Swapping residues in a nanobody against an XRE family antidote protein

The target was the plasmid maintenance system antidote protein (XRE family) from Alphaproteobacteria, possibly just one domain of it: MVAVHPGRILKRELEARAMSANRLAIALRLPSGRITDILNGKRGISPETALRLGRYFGNEPRFWMNLQSTYELAVAEREIGEKIIAEITPDAA

The starting nanobody, numbered sequentially along its chain: QVQLQESGGGLVQAGGSLRLSCAASGNTSSIYITGWYRQAPGKERELVASITDDGEADYADSVKGRFTISRDNAKNTVYLQMNSLKPEDTAVYYCAALVSLSLVRSVPPGTPFHYWGQGTQVTVSS

Predicted structure:
Amino acid sequence: MVAVHPGRILKRELEARAMSANRLAIALRLPSGRITDILNGKRGISPETALRLGRYFGNEPRFWMNLQSTYELAVAEREIGEKIIAEITPDAA
Amino acid sequence: QVQLQESGGGLVQAGGSLRLSCAASGNTSSIYITGWYRQAPGKERELVASITDDGEADYADSVKGRFTISRDNAKNTVYLQMNSLKPEDTAVYYCAALVSLSLVRSVPPGTPFHYWGQGTQVTVSS
């Protein structure tokens, strides 16, 4: 699975636009610390943040939620995936 | 707009090697992540490897140590070197790209990747 934090994609987008984290935070009406934490991989993208990003960039908020969910599953699978396989028998129906 | 074309699939004996290529054309400078998915008959697609535009690679546990993803920026091509192939690696392999938000405003359901190739068949005989 892809284990790339959504903040890394947001960082690339800001770089392409020559935009600072602070300028984005102002545009989104969010604390700059929240944006910085997202960009550095310390905070995930919440549904509220995805909605604000979607409004600002003109993209579907679902794009951000797909990145976030994919990342969370990838991390969880690496951390507990073997345990789950050992503990749970699939319903083969 | 980005177009992806896979090549390099085929029939190989277990233990053998293949190298898949994903050639990108169009707005290639806007690609942030290129990934290789595979889909075996009757199974869901699974992402097996990915590489970022700055060269960071990631792999599914099932292929770690056997598959290597790499990129050649001069050719706008991403490679999947598949070594020590097993019959369970038999699948159609798809290249996919996640691109800048300036190119695409929406995503296909169930995936963060915006563009997809047509697929190339890999068959590993025992």

All structures and binding outcomes here were computed, not measured.

When Y32H in CDR1 and L101W in CDR3 went into the binder, predicted affinity fell sharply. Tyr32 had hydrogen-bonded to the target's Glu13, and Leu101 had nestled among target residues Glu13, Phe57, Asn59, Phe63 and Trp64. The mutant could not be placed reliably, and either swap might have been responsible.

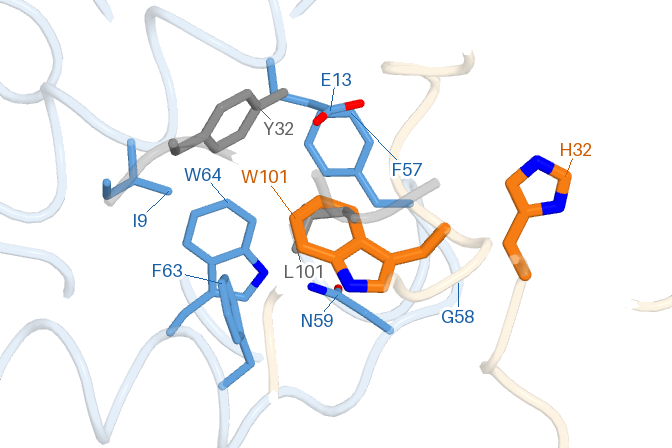
L101W and Y32H near target Ile9, Glu13, Phe57 and Trp64, with old side chains gray, new ones orange and target residues blue. In every panel, a dashed line is a polar contact in that particular model; a bond that most other predictions lack is treated as absent in the text.

For L101D alone, the computed binding verdict was strongly unfavorable, again without a dependable structure. Aspartate probably suited this site poorly because it would bring a negative charge among aromatic rings and next to the target's Glu13.

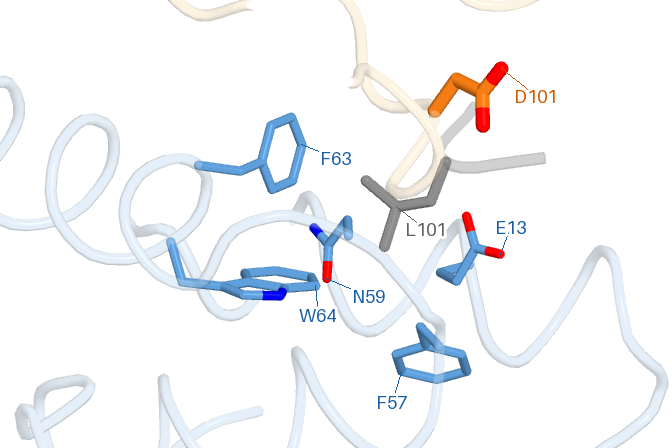
L101D with target Glu13, Phe57, Phe63 and Trp64.

Introduced together, the CDR3 swaps L101G and F113L severely impaired predicted binding. Glycine left nothing to fill the aromatic pocket, and leucine replaced a ring that had touched the target's Val2. No clear binding mode emerged to separate the effects.

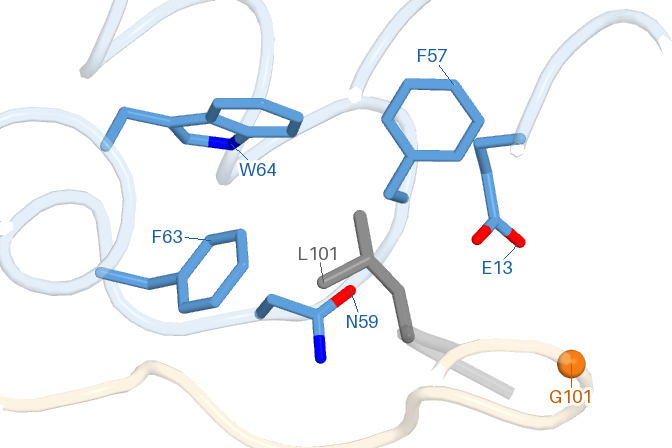
L101G overlaid on the earlier pose, with target Phe57, Phe63 and Trp64.

Following F113L by itself, the modelled complex was far less stable and its arrangement uncertain. This swap could therefore have accounted for the previous loss, even though leucine kept the position hydrophobic.

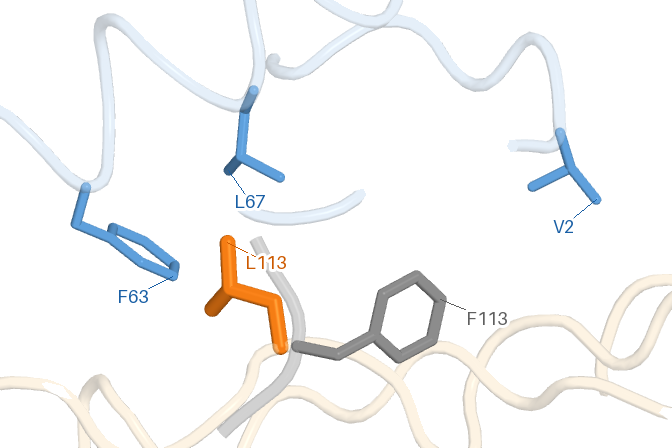
F113L with target Val2, Phe63 and Leu67.

On the prediction, F113G made binding much weaker, with no trustworthy placement. Losing one contact with the target's Val2 seemed a thin explanation for both Phe113 results, so the ring may also have supported the shape of CDR3.

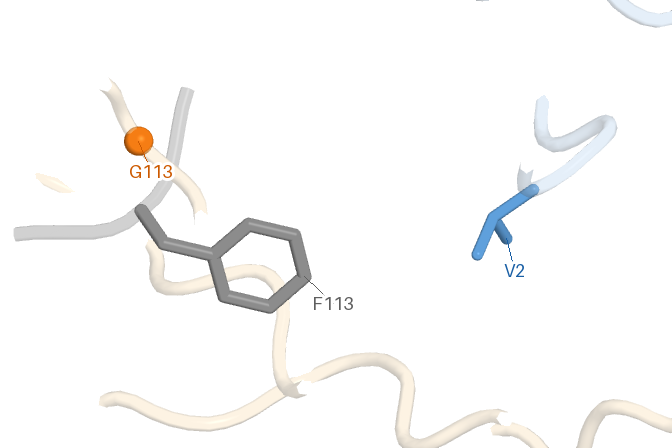
F113G beside target Val2.

With L98W in CDR3, expected affinity dropped steeply. Leu98 had rested against the target's Ile9 and Phe63. Tryptophan may have been too bulky there, though the model was too uncertain to show it.

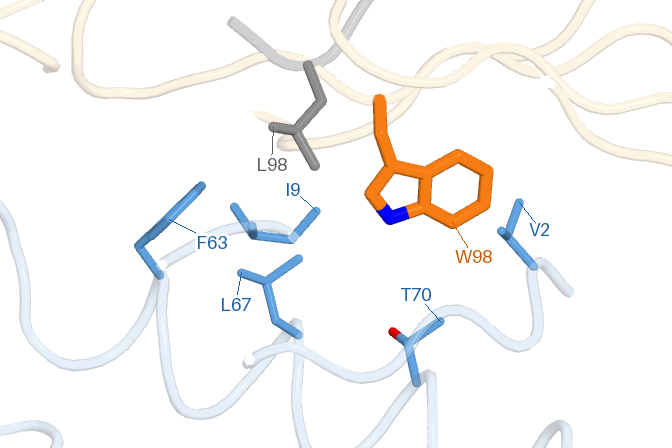
L98W with target Ile9, Phe63 and Leu67.

For Y32W, the predicted verdict on binding was favorable. Tyrosine had lain against target Ile9, Arg12 and Glu13. Tryptophan kept a hydrogen bond to Glu13 and the Arg12 contact, but exchanged Ile9 for Ala16. Its broader ring plausibly covered this helix better, although the binder's Arg105 lost a hydrogen bond to the backbone of target Gly58. This mutant became the working design.

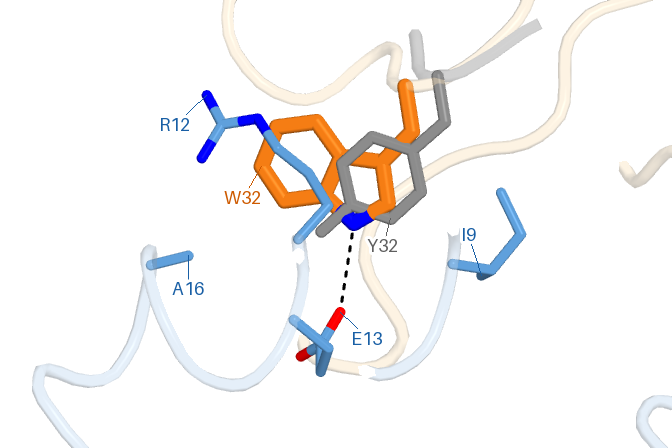
Y32W with target Ile9, Arg12, Glu13 and Ala16.

Added to that design, D53L in CDR2 and L98G greatly impaired modelled binding, leaving no credible pose. The first removed a salt bridge to the target's Arg12, and the second removed the side chain that met its Ile9 and Phe63. Either loss could have mattered.

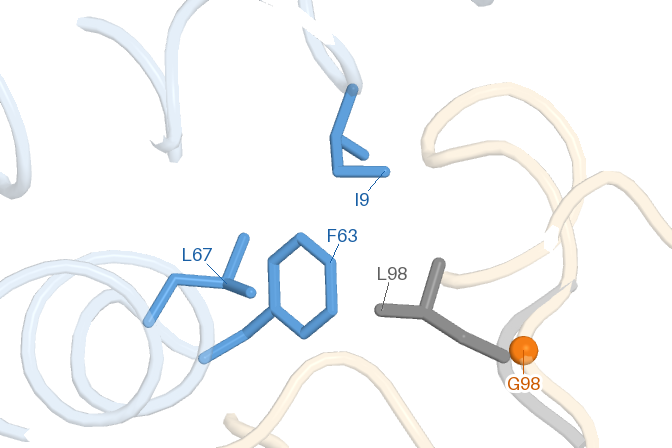
L98G overlaid on the earlier pose, with target Ile9, Phe63 and Leu67.

After L101I, the complex was predicted to be more stable. Isoleucine touched the same target residues as leucine and kept the backbone hydrogen bond to Glu13, so the local contacts did not explain the gain. Elsewhere, the binder's Val107 gained a backbone hydrogen bond to target Glu60, while its Asp53 stopped packing on Arg12. Branching nearer the backbone may have steadied the loop. The swap joined the working design.

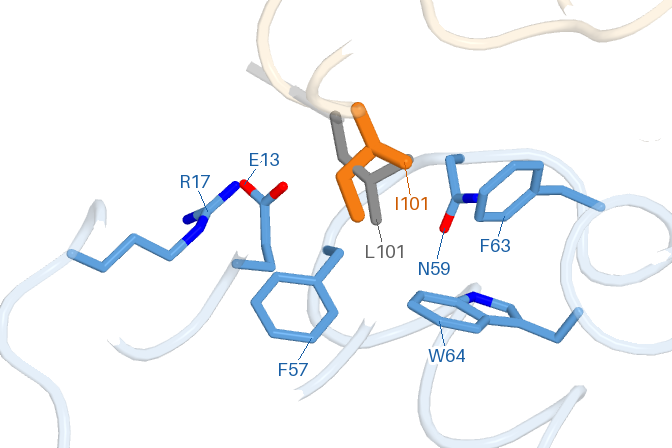
L101I with target Glu13, Phe57, Phe63 and Trp64.

By the computation, D58R in CDR2 made binding weaker. Arginine kept aspartate's contacts with target Val2 and the Ala3 backbone, but gave up a salt bridge to Arg78 and put a positive charge near Arg8. That electrostatic trade probably hurt, and the binder's Val107 also lost its bond to target Glu60.

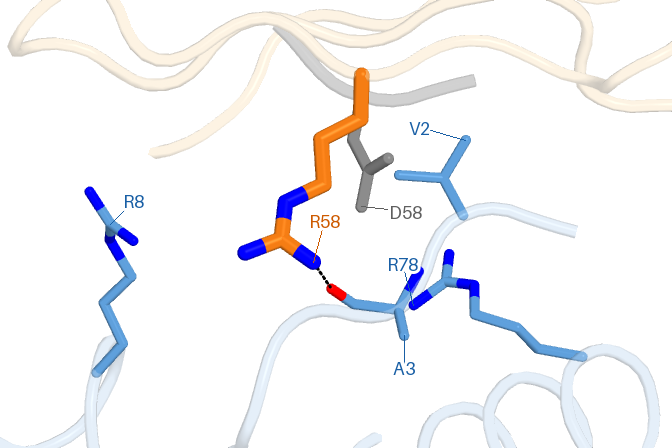
D58R with target Val2, Ala3, Arg8 and Arg78.

When D58T and the CDR3 swap S102G went in together, predicted affinity fell a long way. Threonine only grazed the target's Ala3, losing its backbone hydrogen bond, the Val2 contact and the Arg78 salt bridge. Position 102 hardly reached target Glu13 and Arg17 before or after. The visible losses centered on position 58, but glycine could also have loosened CDR3.

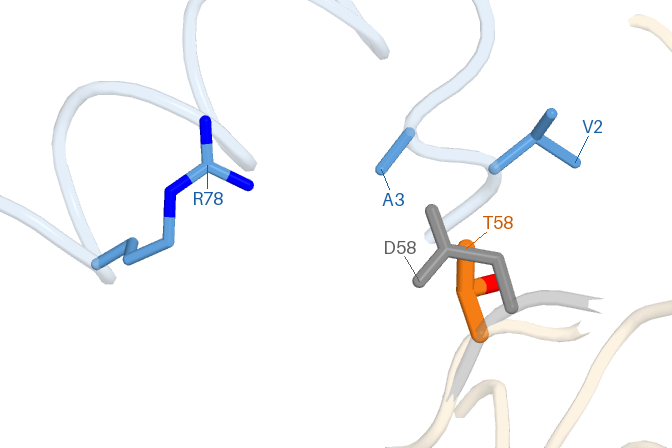
D58T with target Val2, Ala3 and Arg78.

For L98I with S102R, the modelled verdict was heavily unfavorable, and the docking was unreliable. Isoleucine changed the shape presented to the target's Ile9 and Phe63, while the new arginine might have been repelled by its Arg17. Neither swap was tested alone.

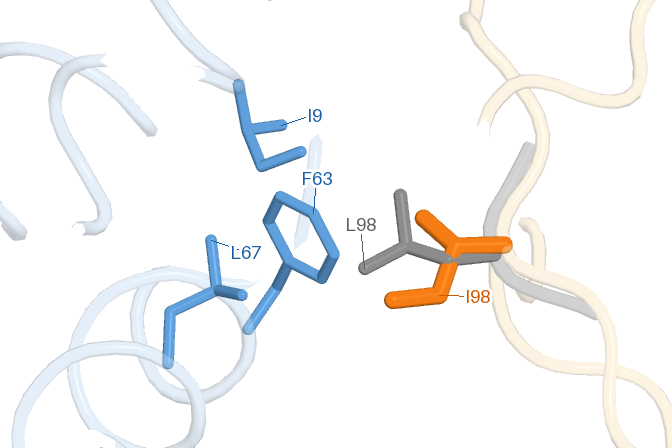
L98I overlaid on the earlier pose, with target Ile9, Phe63 and Leu67.

Introduced as a pair, D54G in CDR2 and R105Q in CDR3 had little effect on predicted binding. Glycine dropped a salt bridge to the target's Arg8. Glutamine lost arginine's hydrogen bond to the backbone of target Phe57, but still touched Gly58 and kept the backbone-to-backbone bond with Glu60. Both original side chains seemed dispensable, unless opposing effects cancelled. The working design stayed unchanged.

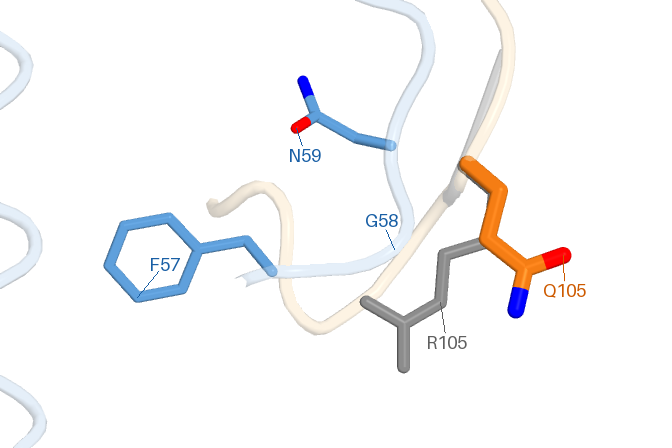
R105Q with target Phe57, Gly58 and Asn59.

Following D58R combined with V107S in CDR3, the computed complex was more stable. Serine kept valine's contacts with target Glu60, Arg62 and Phe63, and added hydrogen bonds to Asn66 and the Phe63 backbone. The binder's Pro108 also gained a backbone bond to Asn66. Arg58 now touched target Val4 but remained near Arg8. Since D58R alone had hurt this same design, the gain probably came from the small hydroxyl side chain at 107, alone or cooperating with Arg58. Both swaps were carried forward.

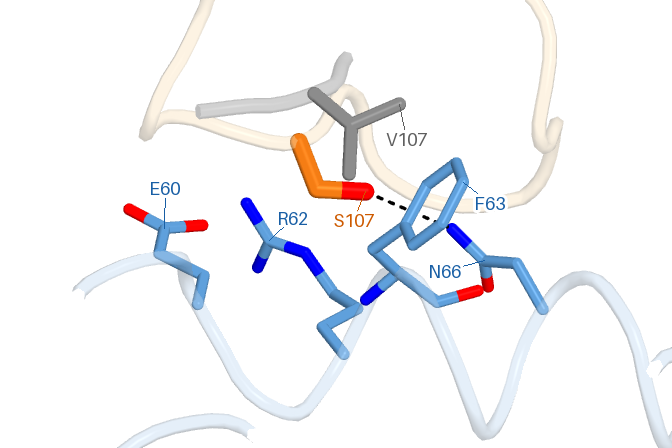
V107S with target Glu60, Arg62, Phe63 and Asn66.

On the prediction, I101K with R105S made binding far weaker, and no convincing pose remained. Lysine would have pushed a charge into the target's aromatic pocket, while serine shortened the side chain lying against its Gly58. The earlier aspartate result made position 101 the likelier culprit, without settling it.

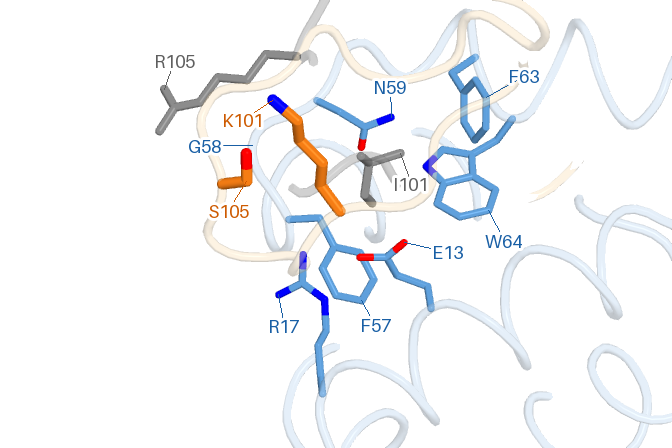
I101K and R105S overlaid on the earlier pose, with target Phe57, Gly58, Phe63 and Trp64.

With E56S in CDR2 and G110D in CDR3, expected affinity rose. Serine gave up glutamate's salt bridge to the target's Arg8, and position 110 merely brushed target Asn66 either way. The binder's Arg58 also lost its bond to the backbone of target Ala3. The contacts did not account for the improvement, and neither swap could be credited separately. Both entered the working design.

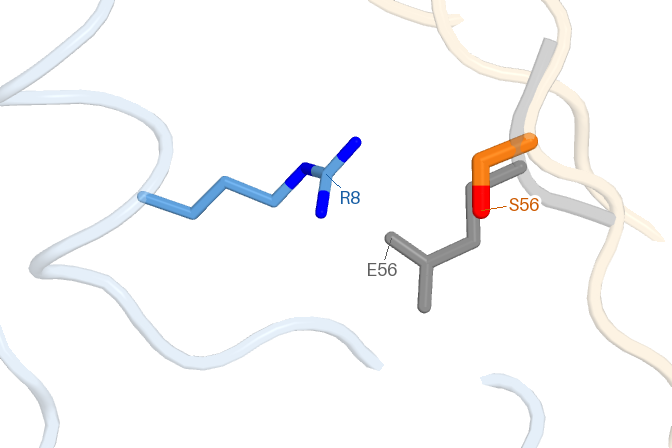
E56S beside target Arg8.

For S100D in CDR3, the predicted verdict was very unfavorable, with no dependable model of the complex. Ser100 had hydrogen-bonded to the target's Glu13. Aspartate would have replaced that hydroxyl with a carboxylate facing another carboxylate, a likely source of repulsion.

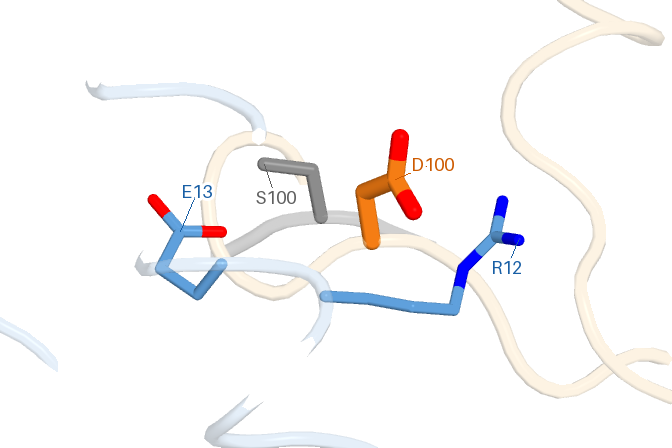
S100D with target Arg12 and Glu13.

Introduced together, W32Y and S56T impaired computed binding. Tyrosine returned to the target's Ile9 but lacked tryptophan's Ala16 contact and Glu13 hydrogen bond. Threonine gained a hydrogen bond to target Arg8, while the binder's Ser50 lost one to the backbone of target Val2. The result agreed with the earlier preference for tryptophan, though threonine's share was unknown, and the mutant was dropped.

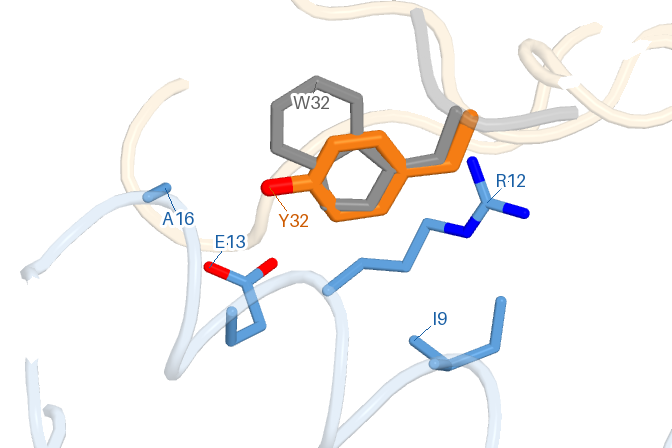
W32Y with target Ile9, Arg12, Glu13 and Ala16.

The best design overall carried Y32W, E56S, D58R, L101I, V107S and G110D. It had a confidently modelled interface and was predicted to bind far better than the starting nanobody: QVQLQESGGGLVQAGGSLRLSCAASGNTSSIWITGWYRQAPGKERELVASITDDGSARYADSVKGRFTISRDNAKNTVYLQMNSLKPEDTAVYYCAALVSISLVRSSPPDTPFHYWGQGTQVTVSS

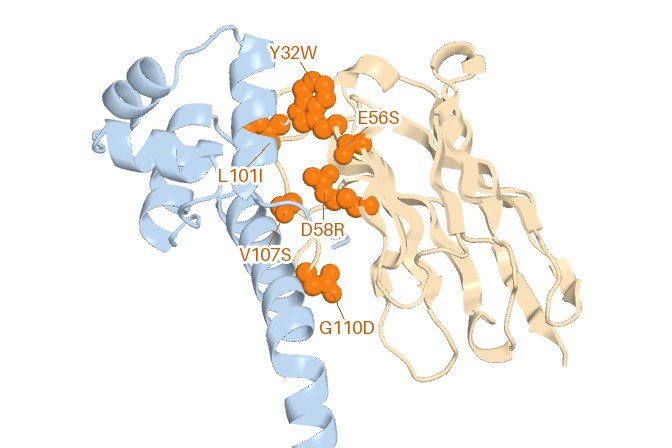
The whole final complex, with the target pale blue, the binder pale orange and side chains that differ from the start as orange spheres.

Taken together, the predictions favored a closely fitted hydrophobic center. Binder position 101 did best with isoleucine against target Phe57, Phe63 and Trp64, and position 98 with leucine against Ile9 and Phe63. Every mutant with tryptophan or glycine at either position, or a charge at 101, fared much worse, though several carried a second swap. Phe113 was also worth keeping, despite making no steady target contact in the final model.

Around that center, the predictions favored neutral hydrogen-bond donors: the binder's Trp32 and Ser100 for target Glu13, and its Ser107 for target Asn66 and the Phe63 backbone. An acid facing Glu13 was something to avoid. Salt bridges were a poorer guide, since those from binder positions 54 and 56 to target Arg8 were each lost in paired swaps without a predicted penalty. Arginine at binder position 58 was favored only in the company of Ser107.